# Editing a minibinder against a PPC domain-containing protein

The target was a PPC domain-containing protein from Gammaproteobacteria.

Target sequence: MKLHNICKSVCLFLLLSPAGFAAGRHINVEFDRGQSSVHYSGEVRGNDYDVYTFSARKGQKVQAVISAGGVYGYLFGPGISDSVSLDKYSPDVDGDGMYILPESGKYELRVLQTRNDARRNKVKKYDIDILVK

Starting binder: QEEEEISEEELSRILEFLGVYEDMDDEDLAEAREVFSDASPEFIELAEKGYDDMTPDQRKRFRRLRYRFMRDLVLPV

Backbone model:
């Protein structure tokens, strides 16, 4: 009699299903020749979040402008111990709204909503402009 | 320790200022209360005052405190 084994297998698969991760995008940021900024559109759905990746050198400046309320951008990468918010109230941006990168390497900009909005399965459309100079 | 707990009215004003919580249930409020459990009277005063009316030093401190609280509401643990 193998009833217990069947239950355990089904429960394990259901617990491991990454439905919340399947909707998020991974975008390698690409600039047109001679440009230092680029525009993307997307959606934040539930717990999913978009990841924008770029490589940059120590001392370059980054800005991201998101055109939606309740959608936030957090930067991760080398030399960042936790995260850097890229909004106008960030403690890490200068007077021009720019963050100076502490190390050379690959960075991730995560675009997401609050956990409260995510738990309520909200869907928010956004536009983002990313500047690396 | 019980006198240091943020009041429901104070918590509501902070959340309204942050523009984050329009349809919170009791679990959402409990989580927010935990996040803001050590919010200083200064932070509450600054949130009510408004960013445009802050001095440069107040803006710097407010931005650091705001980042900490918003990070805890947005990023997964």
């Amino acid at each position: 009699m193998k009833l217990h084994n069947i239950c355990k297998s089904v429960c394990l698969f259901l617990l491991l299903s990454p439905a919340g991760f399947a909707a998020g995008r991974h975008i390698n940021v690409e600039f047109d020749r001679g440009q230092s900024s680029v525009h993307y559109s997307g959606e934040v759905r539930g717990n999913d979040y978009d990841v924008y990746t770029f490589s940059a050198r120590k001392g370059q400046k980054v800005q991201a402008v998101i055109s939606a309320g309740g959608v936030y951008g957090y930067l991760f990468g080398p030399g960042i111990s936790d995260s850097v918010s890229l909004d106008k109230y960030s403690p890490d941006v200068d007077g021009d709204g720019m963050y100076i990168l502490p190390e050379s390497g690959k960075y991730e900009l995560r675009v997401l909503q609050t956990r409260n909005d995510a738990r309520r399965n909200k869907v928010k459309k956004y536009d983002i402009d990313i500047l690396v100079k | 320790q019980e006198e240091e707990e943020i009041s429901e009215e104070e918590l509501s004003r902070i959340l309204e200022f942050l523009g984050v919580y329009e349809d919170m249930d009791d679990e959402d409020l409990a989580e927010a209360r935990e996040v803001f459990s050590d919010a200083s009277p200064e932070f509450i005063e600054l949130a009510e005052k408004g960013y445009d009316d802050m001095t440069p030093d107040q803006r710097k401190r407010f931005r650091r405190l705001r980042y900490r609280f918003m990070r805890d509401l947005v990023l997964p643990v």

None of these binders was made or tested, so every structure and outcome is a prediction.

## Round 1

The binder's fourth helix took two edits: R to Y at position 63 and R to T at position 71. R63 had rested against target Y89, S90 and P91, hydrogen bonding to the S90 backbone, while R71 had formed a salt bridge with target D82.

Predicted binding was far weaker than for the starting design, which remained the incumbent, the best so far. The variant could not be placed reliably on the target, and either edit could have been responsible.

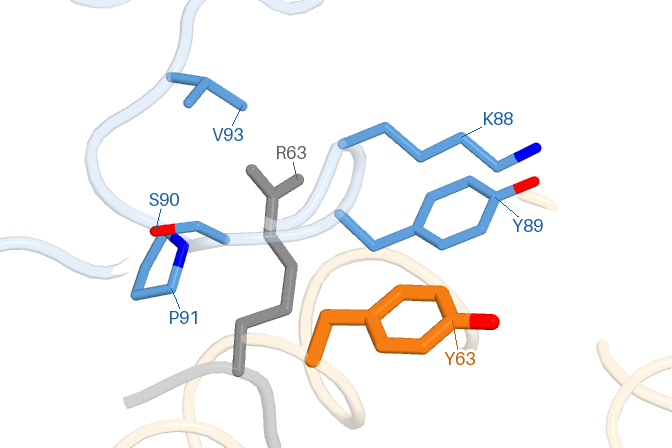
R to Y at position 63 near target Y89, S90 and P91, with the old side chain gray, the new one orange and target residues blue. Only one of the repeated predictions is pictured each time, with dashes for its possible hydrogen bonds; the discussion ignores those that don't recur across predictions.

## Round 2

The edits were M to L at position 70, a helix residue touching target Y72, and V to A at position 77, where the binder's tail grazed target R115.

Predicted affinity was neither gained nor lost, and the incumbent stayed. L70 still met Y72, while A77 had no lasting contact. One greasy side chain apparently served as well as another against that ring.

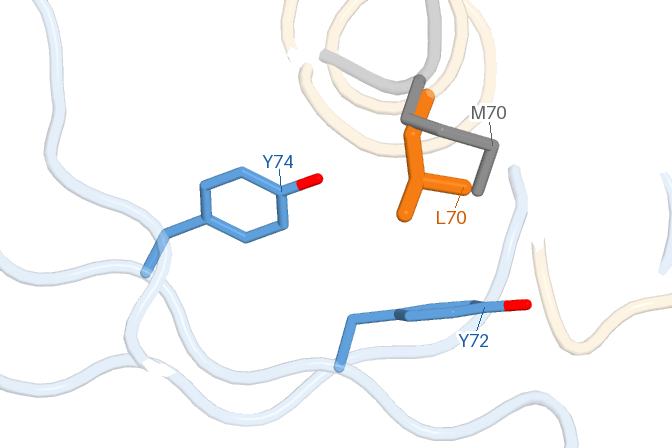
M to L at position 70, with target Y72 and Y74.

## Round 3

This round changed R to K at position 63, beside the target's Y89–P91 loop, and R to E at position 71, the partner of target D82.

The predicted verdict was impaired binding, and both edits were dropped. K63 kept the loop contacts without the hydrogen bond, and binder F17 reached Y89. E71 lost the salt bridge and only brushed target Y74 and R115. An acid facing D82 was a plausible culprit, though not tested alone.

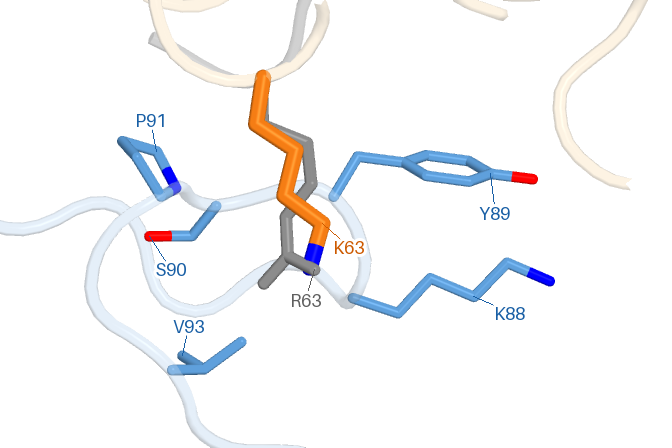
R to K at position 63, with target Y89, S90 and P91.

## Round 4

The edits were E to D at position 27, in the second helix with no regular target contact, and Y to L at position 67. Y67, in the fourth helix, had touched target Y74, S83, S85 and P91 and hydrogen bonded to S83.

Binding was expected to decrease, so the incumbent held. D27 stayed off the target, and L67 kept only P91. Leucine lacks tyrosine's reach and hydroxyl, making it the likelier cause.

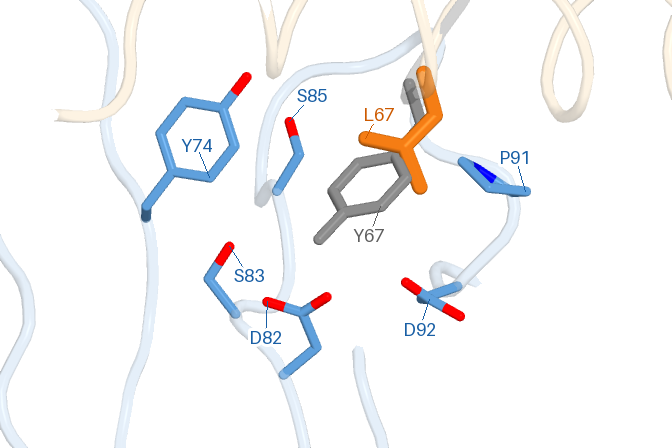
Y to L at position 67, with target Y74, S83, S85 and P91.

## Round 5

The single edit was R to H at position 66. This fourth-helix arginine had formed a salt bridge with target D87 and leaned on target Y89.

The change seemed to help predicted binding, and the variant became the incumbent. H66 gave up the salt bridge but kept Y89, which binder F62 now touched too. Surrounding that tyrosine with rings may have been worth more than the charge pair.

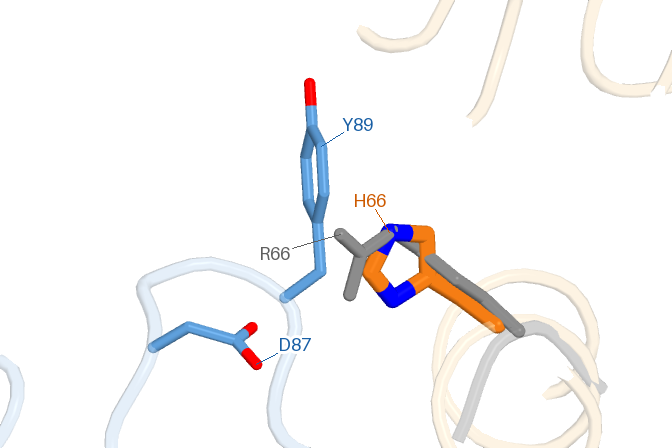
R to H at position 66, with target D87 and Y89.

## Round 6

Next came R to N at position 71. In the incumbent, R71 paired with target D82 and hydrogen bonded through its backbone to target Y74.

This variant was modelled to bind far more loosely and was discarded. N71 hydrogen bonded to Y74 but lost D82. Binder Y67 lost its contacts with Y74 and D82, while at target N116 a hydrogen bond from binder E31 replaced contact with binder D28. Asparagine was probably too short, and lacked the charge, to hold D82.

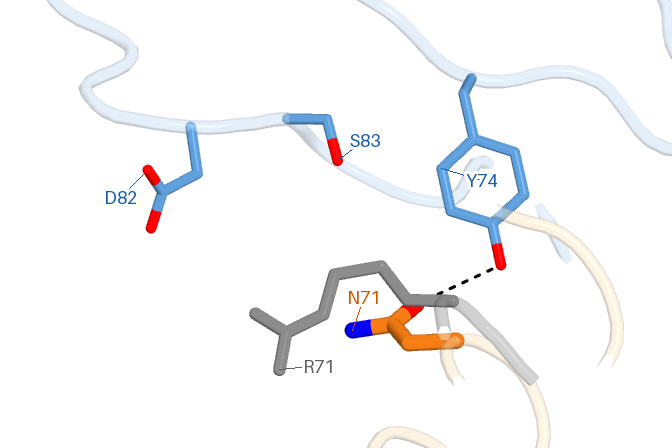
R to N at position 71, with target Y74, D82 and S83.

## Round 7

The edits were D to T at position 25, a loop residue salt bridged to target R120, and R to E at position 71, opposite target D82.

Computed binding was far weaker than the incumbent's, and neither edit was kept. No trustworthy bound arrangement emerged. Both edits removed a charge pair, and E71 may also have repelled D82.

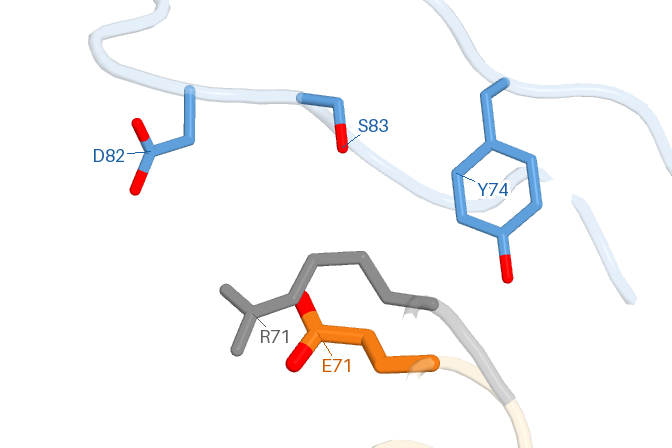
R to E at position 71, with target Y74, D82 and S83.

## Round 8

The edit was L to A at position 75, just past the fourth helix. L75 had nestled against target Y74, F76 and L112, with its backbone hydrogen bonded to target R115.

A great deal of predicted affinity was lost, and the leucine stayed. A75 touched only R115. Binder G19 and E22 found target G70 and G69, but binder D28, E31 and Y67 each lost contact with a partner. A methyl group probably could not cover the hydrophobic patch, letting the binder shift.

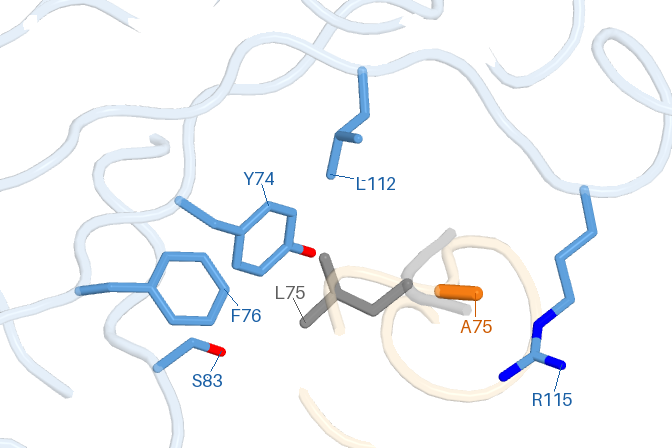
L to A at position 75, with target Y74, F76, L112 and R115.

## Round 9

The edits were D to G at position 72, late in the fourth helix, and V to Q at position 77. D72 had hydrogen bonded to target R115 through its backbone, and V77 had skimmed the same residue.

The predicted verdict was improvement, and both edits entered the incumbent. G72 kept the backbone bond, Q77 made no persistent contact, and binder Y67 lost a hydrogen bond to target D82. These contacts did not explain the gain, and neither edit could be credited alone.

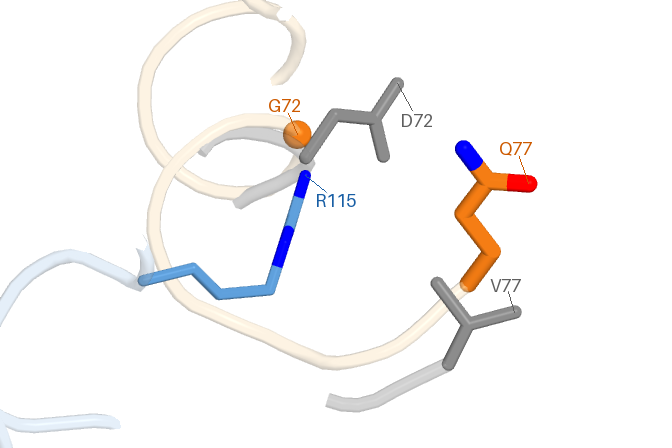
D to G at position 72 and V to Q at position 77, with target R115.

## Round 10

This round changed D to S at position 25, the partner of target R120, and V to T at position 74. V74, at the fourth helix's end, had sat among target Y72, Y74, L112 and T114.

Binding was expected to stay level, and the incumbent remained. S25 hardly reached R120. T74 kept valine's neighbours and hydrogen bonded to target Y74, whose backbone partner switched from binder R71 to M70. Binder Y67 eased away from target S83. Threonine's valine-like shape probably preserved the fit, though a gain there could have masked a loss at 25.

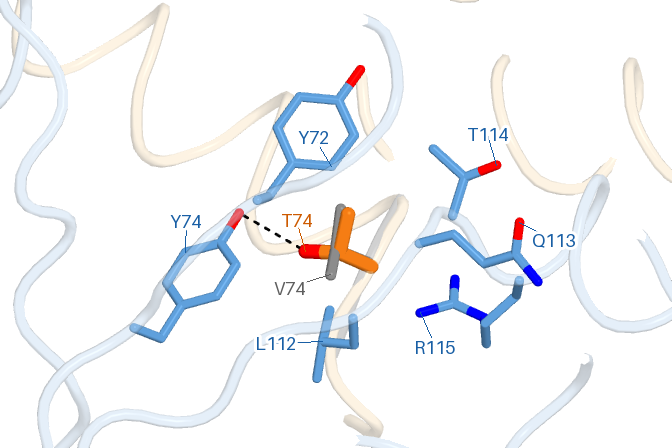
V to T at position 74, with target Y72, Y74, L112 and T114.

## Round 11

Two loop residues changed: Y to F at position 51, which touched target Y89, and P to I at position 76, which lightly met target R115.

The pair seemed to hurt predicted binding and was dropped. Both contacts survived, binder V20 met target T114, and binder R63 hydrogen bonded to the backbone of target K88. The contacts left the decline unexplained, though proline's rigidity or tyrosine's hydroxyl may have mattered.

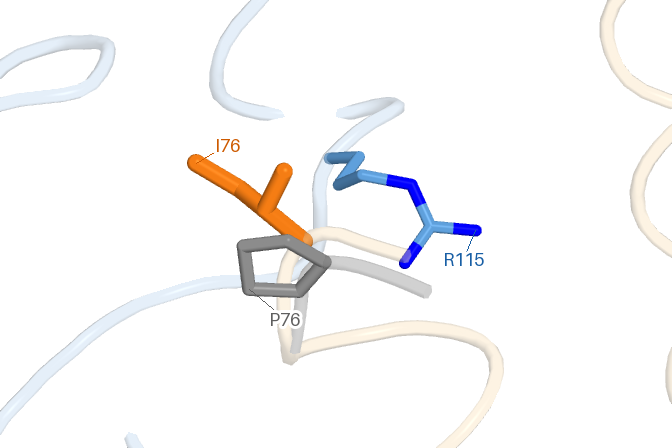
P to I at position 76, with target R115.

## Round 12

The edit was L to G at position 73, in the fourth helix. L73's contact with the target had been a backbone-to-backbone hydrogen bond with R115.

The variant was predicted to bind far more loosely, so the incumbent stood. It had no dependable placement on the target. Glycine can make the same bond, so the leucine may have been steadying the helix end, especially with a glycine already at 72.

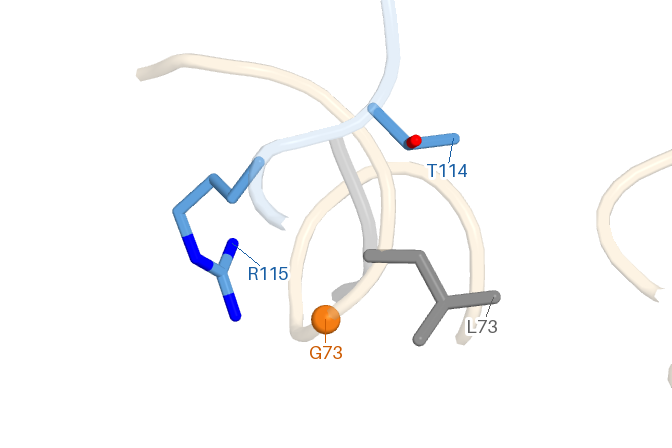
L to G at position 73, overlaid on the incumbent's pose, with target T114 and R115.

## Round 13

The edits were R to I at position 71, the partner of target D82, and V to F at position 74, enclosed by target Y72, Y74, L112 and T114.

Modelled binding was far weaker, and both were rejected. The complex could not be modelled with confidence. Isoleucine could not form the salt bridge, and phenylalanine may have overfilled valine's site, but their effects were not separated.

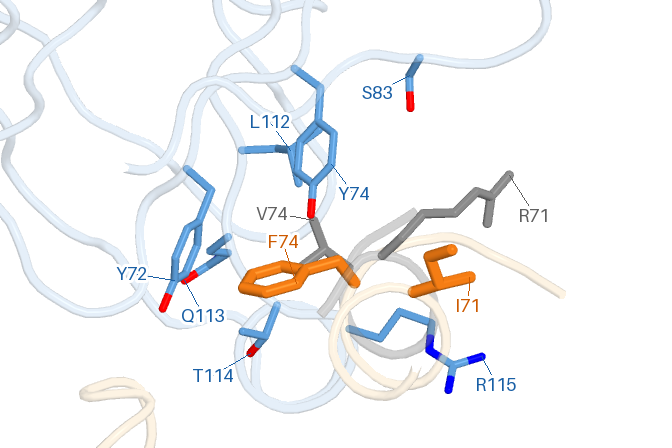
R to I at position 71 and V to F at position 74, with target Y72, Y74, S83, L112 and T114.

## Round 14

The edits were A to G at position 39, a loop residue without stable target contact, and R to K at position 71, which engaged target D82 and Y74.

Predicted affinity was gained, and both edits joined the incumbent. K71 preserved the salt bridge and backbone hydrogen bond and also lay against Y74. Binder V20 touched target T114, while G39 stayed clear. Lysine may have supplied the charge with a better fit, though G39 could have contributed.

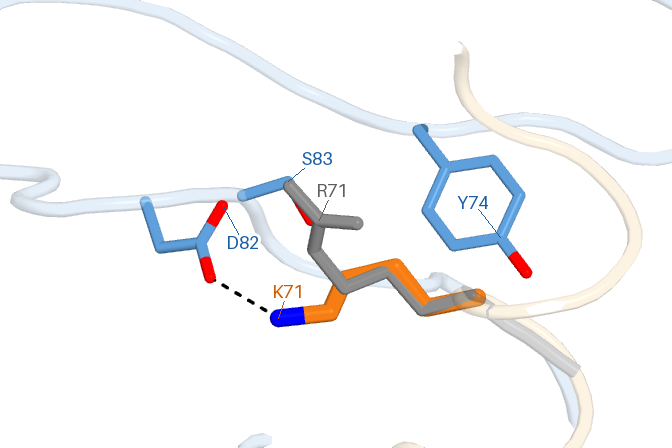
R to K at position 71, with target Y74, D82 and S83.

## Round 15

This round changed R to A at position 63, along the target's Y89–P91 loop, and V to K at position 74, in the largely hydrophobic site by target L112.

The predicted verdict was severe impairment, leaving the incumbent in place. No convincing binding position was found. Burying lysine's charge would likely be costly, and alanine may also have been too short for the loop.

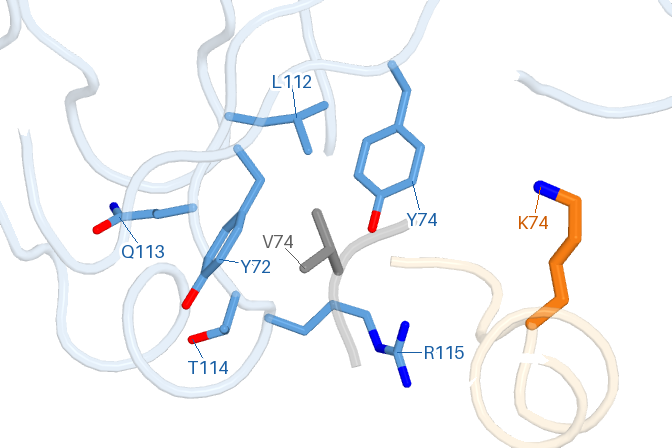
V to K at position 74, overlaid on the incumbent's pose, with target Y72, Y74, L112 and T114.

## Round 16

The edit was R to Q at position 63, where the arginine ran alongside target Y89, S90 and P91.

Binding was expected to stay about level, and the arginine was retained. Q63 touched the same residues, although binder V20 left target T114. Positive charge therefore appeared dispensable here.

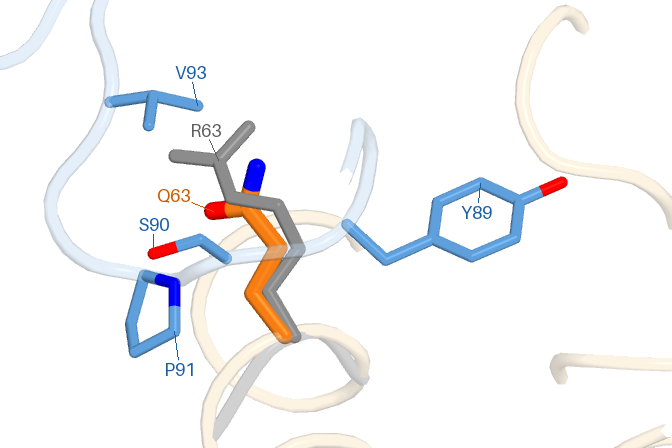
R to Q at position 63, with target Y89, S90 and P91.

## Round 17

The edits were D to P at position 25, salt bridged to target R120, and L to I at position 75, which covered target Y74, F76 and L112.

The changes seemed to hurt predicted binding, and neither was kept. P25 scarcely met R120. I75 held Y74 and its backbone bond to target R115 but lost F76 and L112. Binder P76 moved against R115, while binder Y67 and K71 loosened against target S83 and D82. Isoleucine's earlier branching may have shortened its reach, though the proline could share the blame.

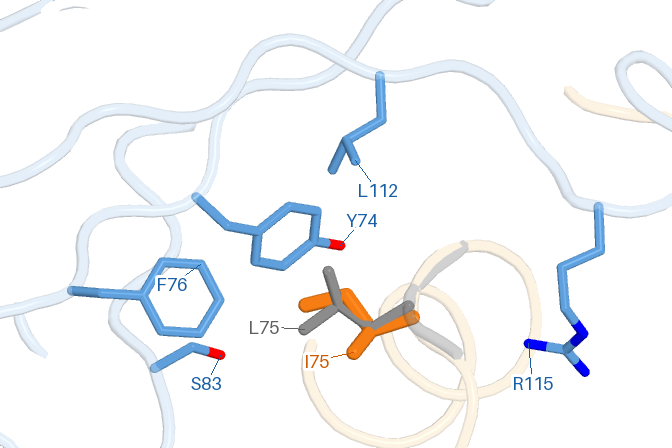
L to I at position 75, with target Y74, F76, L112 and R115.

## What the predictions favor

The best design came from round 14 and was predicted to bind far better than the start, with a confidently modelled interface. It carried A to G at 39, R to H at 66, R to K at 71, D to G at 72 and V to Q at 77.

Final binder: QEEEEISEEELSRILEFLGVYEDMDDEDLAEAREVFSDGSPEFIELAEKGYDDMTPDQRKRFRRLHYRFMKGLVLPQ

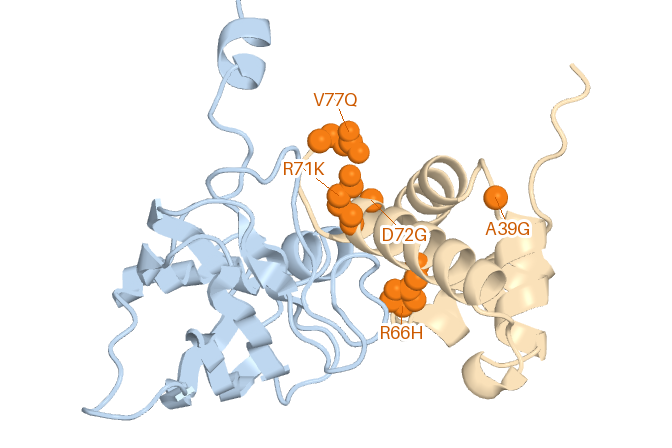
The final complex, with the target pale blue, the binder pale orange and side chains that differ from the start as orange spheres.

The predictions favored an interface carried by the binder's fourth helix and the residue just beyond it. They preferred leucine at 75 over target Y74, F76 and L112, a compact valine or threonine at 74, and a long, positive side chain at 71 facing target D82. Binder positions 72, 73 and 75 held target R115 through their backbones, with leucine preferred to glycine at 73.

Further along, they favored tyrosine at binder position 67 against target S83, histidine at 66 beside target Y89, and arginine or glutamine at 63. Position 70 accepted methionine or leucine. The binder's acidic E22, D25, D28 and E31 complemented the target's R115, R119, R120 and K122, though none was tested alone.

The clearest things to avoid were alanine at 75, glycine at 73 and loss of the positive charge at 71. On evidence from paired edits only, the predictions also discouraged a bulky or charged residue at 74, leucine at 67 and isoleucine at 75.